# Antibody side chains at the surface of ribosomal protein bS20

The target is bS20, a protein of the small ribosomal subunit, from Acidobacteriota.

Target sequence: MANHKSAAKKAKQDIARRARNRAGKSRLRTELKKIRKLIQEGSSEAVTKLPAMYSLIDRSAKKGFIHQNAADRLKARLASHMPAAQ

The site is largely helical, with arginines such as R36, R73 and R77 among nonpolar residues such as A76 and L74. The binder is an antibody Fv.

Starting sequences: VH: EVQLVQSGAEVKEPGSSVKVSCKASGGSFSEDAFSWVRQAPGQGLEWMGVIDLIIGDENYAQKFQGRVTITADESTTTVYMELSSLRSDDTALYYCARRSEKRIRPFVYGMGFGPWGQGTLVTVSS VL: AIRMTQSPSSLSASVGDRVTITCRASQSVYSYLNWYQQKPGKAPKVLIYGASNLQSGVPSRFSGSGSGTDFTLTISRLQPEDFATYYCQQYFSITSSFGGGTKVEIK

All structures and binding outcomes here are computed predictions, not assay results. Numbering is sequential along each chain. Binder residues carry VH or VL, and residues without a prefix are the target's. Each candidate is built from and compared with the parent, the best design so far.

## 1. CDR-H2 and CDR-L1

What follows from swapping VH I to L at position 54 and VL Y to H at position 32?

Prediction: The modelled interaction gets stronger, and this candidate becomes the parent. VH L54 keeps L74 and packs on R77, giving up A70 and a backbone hydrogen bond to R29. VL H32 still bonds to the M82 backbone but leaves A79 and S80. VH E101 also gains packing on R77, so a closer fit around that arginine may help, though neither swap is isolated.

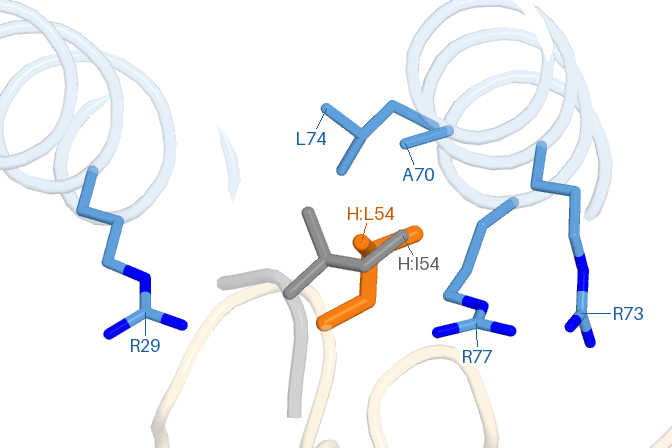
VH I to L at position 54 near target R29, L74 and R77, with the old side chain gray, the new one orange and target residues blue. In every panel, a dashed line is a polar contact in that particular model; some don't hold up in repeat predictions, and the text doesn't count them.

## 2. CDR-H2

How does VH D to E at position 52 fare with VH I to N at position 55?

Prediction: Predicted binding is greatly reduced, and no reliable pose emerges. In the parent, VH D52 forms salt bridges with R36 and R77, while VH I55 lies against L32, R36 and L74. Polar asparagine probably suits that greasy patch poorly.

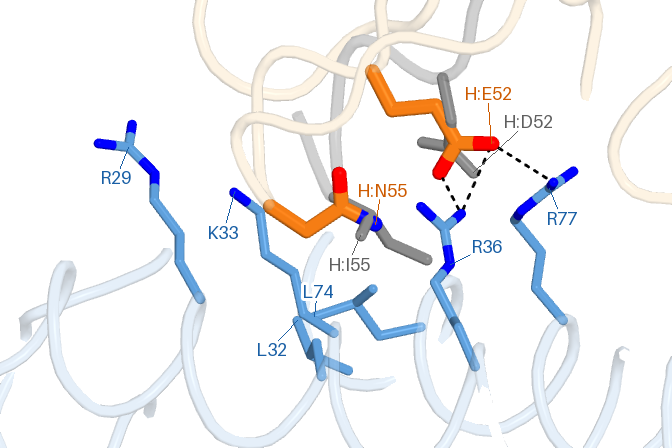
VH D to E at position 52 and I to N at position 55, near target L32, R36, L74 and R77.

## 3. CDR-L3

What about VL Y to D at position 91 and VL S to L at position 93?

Prediction: The candidate is inferior by the score. VL Y91 packs on S80 and bonds through its backbone to H81, whereas aspartate only grazes R77. VL L93 gains H81 packing and a backbone bond to R77, but the pose moves and VH D52 loses R36. The new contacts apparently fail to compensate.

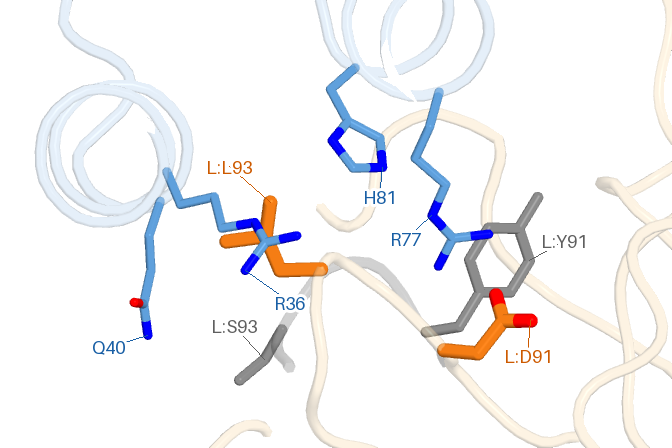
VL Y to D at position 91 and S to L at position 93 near target R77 and H81, with the old binder overlaid on the new pose.

## 4. CDR-H2 and CDR-H3

What if VH D to E at position 52 accompanies VH R to L at position 98?

Prediction: Predicted binding is essentially unchanged. In a shifted pose, VH E52 keeps the R36 salt bridge but loses R77. VH L98 has no steady contact, but removes a positive charge near R73, so the effects may cancel. Tolerance of glutamate here casts suspicion on the asparagine in candidate 2.

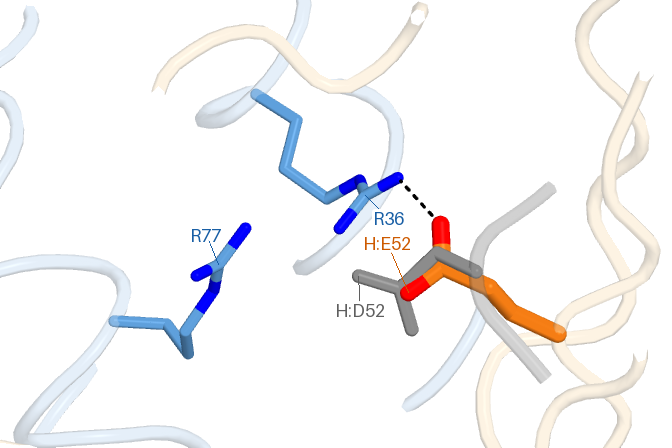
VH D to E at position 52, beside target R36 and R77.

## 5. CDR-H3 and CDR-L3

What comes of VH Y to L at position 109 plus VL I to E at position 94?

Prediction: The predicted effect is negative. The pose shifts, and VH position 109 trades A76 for R77. VL I94 nestles against R36, I39, Q40 and H81, while glutamate merely brushes R36 and Q40. A favorable charge may be a poor substitute for that packing.

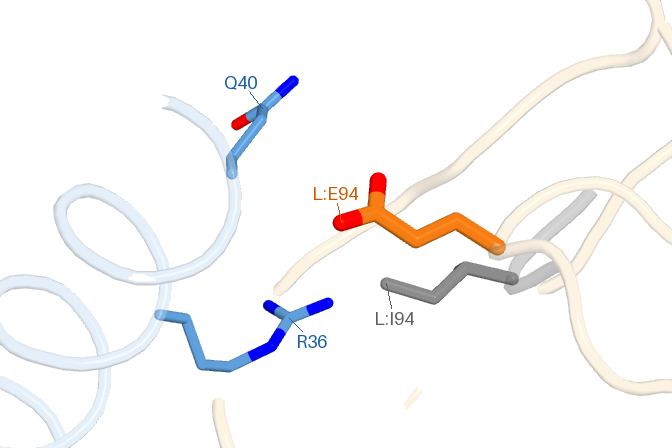
VL I to E at position 94 near target R36 and Q40, with the old binder overlaid on the new pose.

## 6. CDR-H3 and CDR-L1

How do VH E to Y at position 101 and VL H to V at position 32 compare with the parent?

Prediction: The modelled interaction gets much weaker, leaving no trustworthy pose. Tyrosine cannot reproduce the salt bridge from VH E101 to R77, and valine's side chain cannot hydrogen-bond to the M82 backbone as VL H32 does. Either loss could matter.

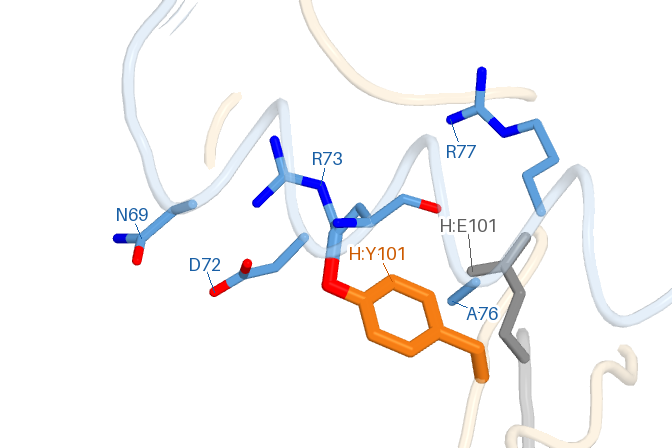
VH E to Y at position 101, near target R73, A76 and R77.

## 7. CDR-H3

What results from VH Y to L at position 109 with VH M to E at position 111?

Prediction: Predicted binding is greatly improved, making this the new parent. VH L109 keeps the tyrosine's A76 contact, adding R77 packing and a backbone bond to S80. VH E111 exchanges methionine's S80 packing for R77 packing and a hydrogen bond to H81. The pose moves, breaking the salt bridges from VH E31 to R73 and VH D52 to R36. An acid plausibly suits this basic surface. The leucine also appears in candidate 5, so its value may depend on its partner.

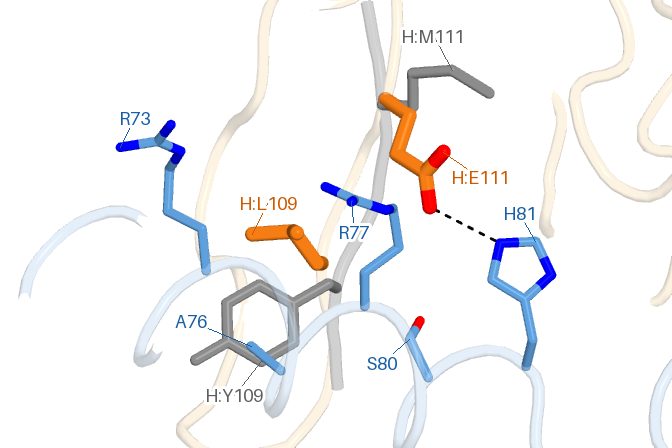
VH Y to L at position 109 and M to E at position 111 near target A76, R77, S80 and H81, with the old binder overlaid on the new pose.

## 8. CDR-L1 and CDR-L3

What is the effect of VL S to N at position 31 and VL T to I at position 95?

Prediction: Predicted binding is weaker. Neither position touches the target steadily, before or after. The backbone bond between VH F107 and S80 disappears, but the contacts offer no clear cause.

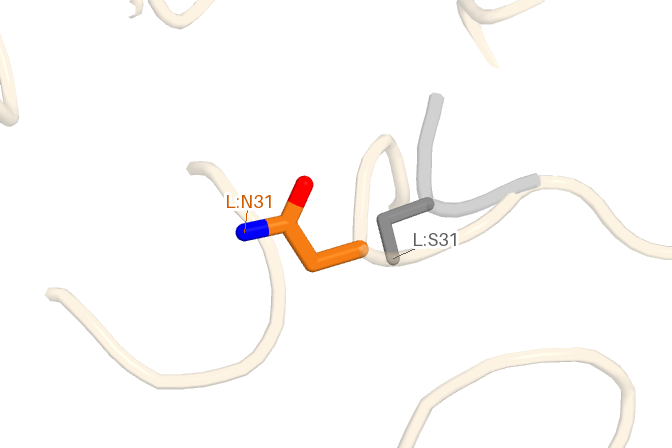
VL S to N at position 31, with no target residue close enough to draw.

## 9. CDR-H3 and CDR-L3

What happens when VH V to Y at position 108 joins VL T to I at position 95?

Prediction: The candidate is about level with the parent. Tyrosine packs on S80, which valine only skims, and VL position 95 stays out of contact. VH F107 loses A79, and both it and VH L109 lose their backbone bonds to S80, perhaps offsetting the added packing.

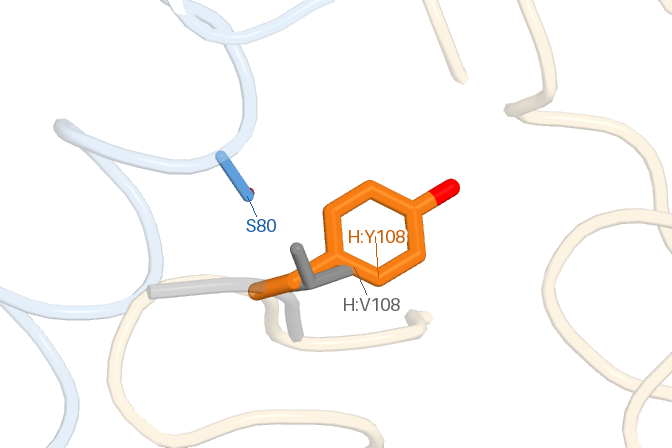
VH V to Y at position 108, beside target S80.

## 10. CDR-H3 and CDR-L3

And if VH V to Y at position 108 comes with VL S to L at position 93?

Prediction: Predicted binding is reduced. VH Y108 again rests on S80. VL L93 reaches I39, Q40 and H81, where serine only brushes Q40, and VH E111 gains a salt bridge to R77. However, VL I94 loses Q40, and VH F107 loses A79 and S80. Added bulk may displace useful neighbors.

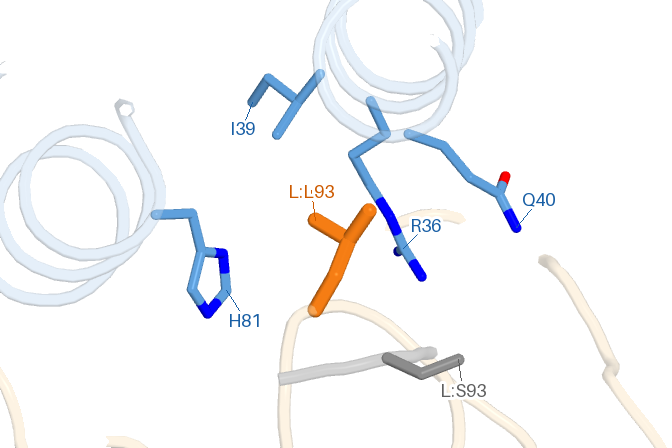
VL S to L at position 93 near target I39, Q40 and H81, with the old binder overlaid on the new pose.

## 11. CDR-L3

How do VL S to L at position 93 and VL T to I at position 95 behave together?

Prediction: The predicted effect is strongly negative. VL L93 again packs on I39, Q40 and H81, while VL I95 makes no lasting contact. The binder shifts: VH E31 leaves H67 and A70 for R73, and VH L53 loses its backbone bond to R29. Leucine at VL position 93 accompanies a decline with three different partners, suggesting that serine fits better.

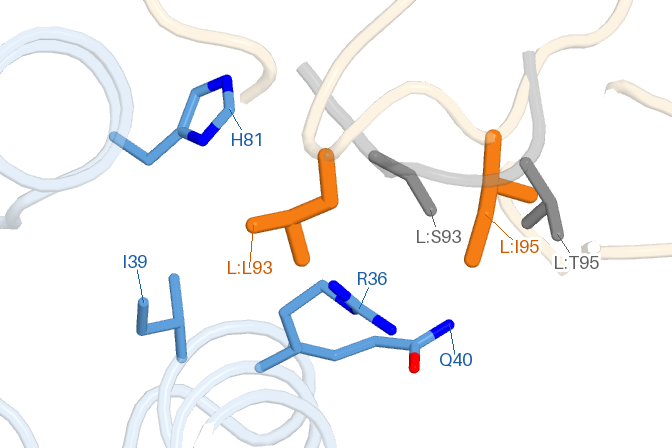
VL S to L at position 93 and T to I at position 95, with target I39, Q40 and H81 and the old binder overlaid on the new pose.

## 12. CDR-H2

What do VH G to D at position 56 and VH D to Q at position 57 do?

Prediction: This candidate is far inferior by the score. VH D56 packs on R29, which glycine only grazes. VH Q57 keeps K33 packing, but the salt bridge to R36 becomes a neutral hydrogen bond, and VH I55 loses K33. Moving the charge, or losing glycine's flexibility, may be the cost.

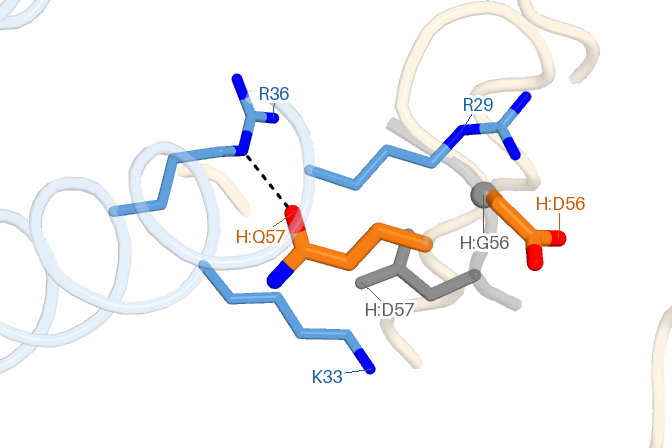
VH G to D at position 56 and D to Q at position 57, near target R29, K33 and R36.

## 13. CDR-H2 and CDR-L3

What about VH L to R at position 53 with VL F to D at position 92?

Prediction: Predicted binding is much weaker. VH R53 retains the backbone bond to R29, and VL D92 makes one to H81, which phenylalanine only lightly touches. The pose shifts, pulling VH E31 from H67 and A70 and bringing VH R99 near R73. Extra positive charge beside target arginines may be unwelcome.

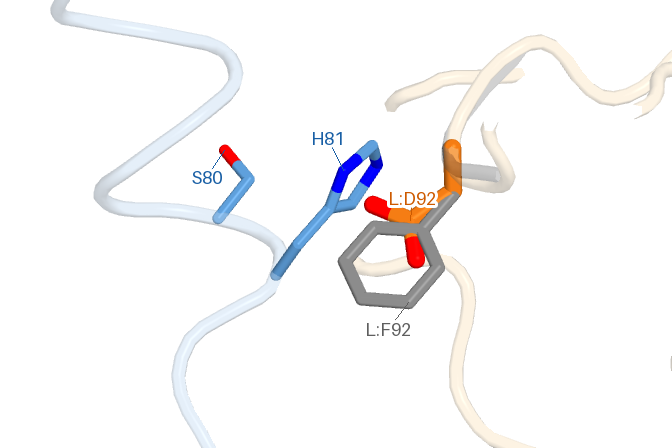
VL F to D at position 92 near target S80 and H81, with the old binder overlaid on the new pose.

## 14. CDR-H3

What follows from VH L to Y at position 109 and VH E to A at position 111?

Prediction: Predicted binding is sharply reduced. Tyrosine lies on D72, R73 and A76, abandoning leucine's R77 and S80 contacts. Alanine loses glutamate's hold on R77 and H81. VH D52 regains salt bridges to R36 and R77, apparently without compensating. This supports the leucine and glutamate as a pair.

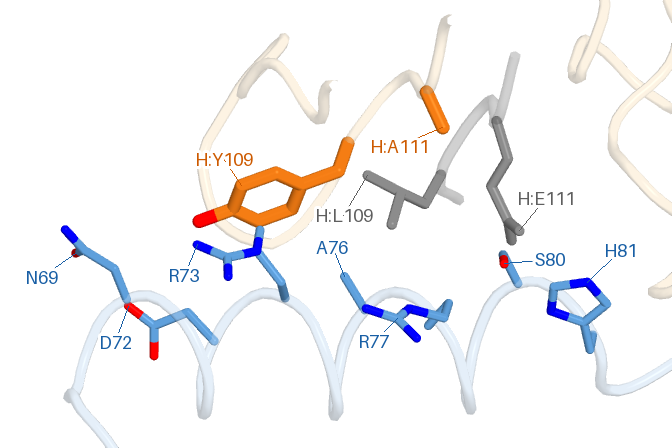
VH L to Y at position 109 and E to A at position 111, near target R73, A76, R77, S80 and H81.

## 15. CDR-H1 and CDR-H2

How does VH E to Y at position 31 fare alongside VH D to S at position 57?

Prediction: The modelled interaction gets far weaker. VH Y31 keeps the H67 and A70 contacts, adding I66 and a backbone bond to R73. VH S57, however, loses aspartate's K33 packing and R36 salt bridge. Two acids go at once, but the echo of candidate 12 suggests that this bridge matters.

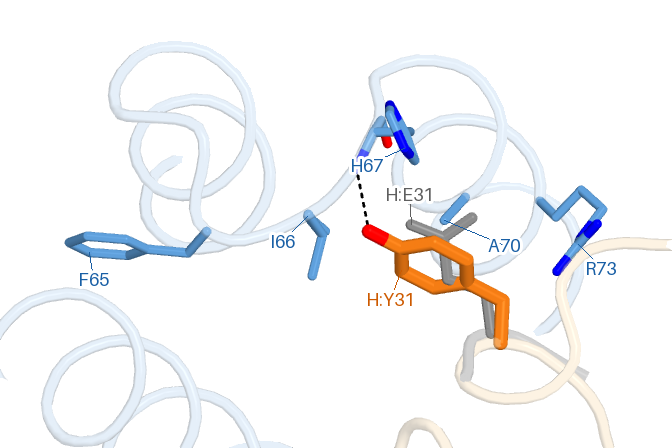
VH E to Y at position 31, near target I66, H67, A70 and R73.

## 16. CDR-H2 and CDR-H3

What results from VH I to L at position 55 and VH E to N at position 101?

Prediction: The predicted effect is heavily negative, with no dependable pose. In the parent, VH I55 packs on K33 and R36, and VH E101 forms salt bridges with R73 and R77. Asparagine lacks that charge, a plausible cause, though leucine's different branching could also contribute.

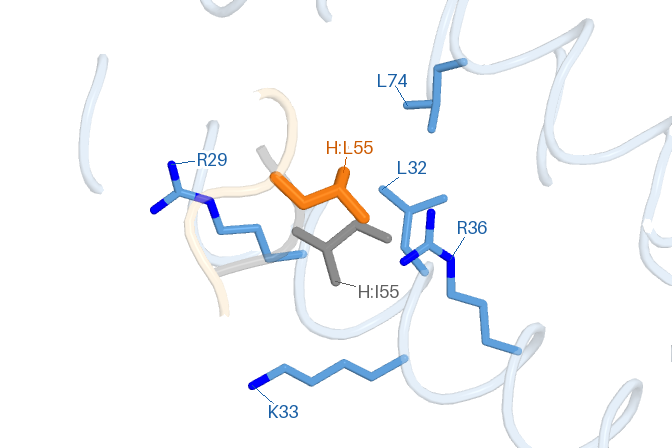
VH I to L at position 55, near target L32, K33 and R36.

## The resulting design

Candidate 7 is the best overall, with predicted binding far stronger than the starting design's and a moderately confident modelled interface. It carries VH L54, VH L109, VH E111 and VL H32.

Final sequences: VH: EVQLVQSGAEVKEPGSSVKVSCKASGGSFSEDAFSWVRQAPGQGLEWMGVIDLLIGDENYAQKFQGRVTITADESTTTVYMELSSLRSDDTALYYCARRSEKRIRPFVLGEGFGPWGQGTLVTVSS VL: AIRMTQSPSSLSASVGDRVTITCRASQSVYSHLNWYQQKPGKAPKVLIYGASNLQSGVPSRFSGSGSGTDFTLTISRLQPEDFATYYCQQYFSITSSFGGGTKVEIK

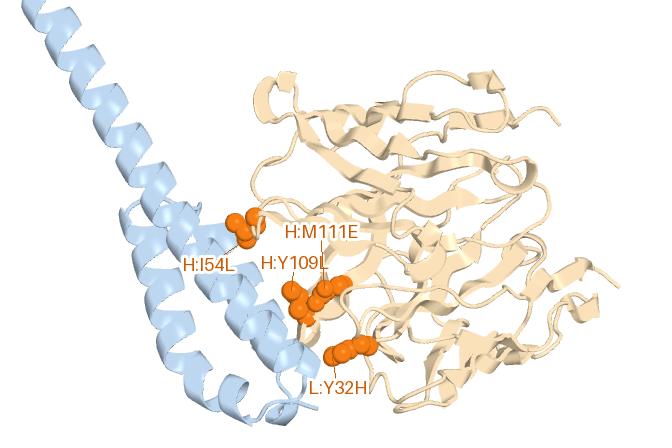
The whole final complex, with the target pale blue, the binder pale orange and side chains that differ from the start as orange spheres.

## What the predictions favor

The predictions favor well-placed acids: VH D57 against R36, VH E101 between R73 and R77, and VH E111 beside R77 and H81. They also favor aliphatic packing, with VH L54 on L74, VH I55 on K33 and R36, VH L109 on A76 and R77, and VL I94 on R36 and Q40. Polar VH E31 and VL H32 add hydrogen bonds to the target backbone at H67 and S80.

They disfavor neutralizing VH position 57 or 101, placing polar residues at VH position 55 or VL position 94, adding arginine at VH position 53, and enlarging VL S93 to leucine. Because all swaps come in pairs, these preferences are inferences, and extra contacts do not by themselves promise stronger predicted binding.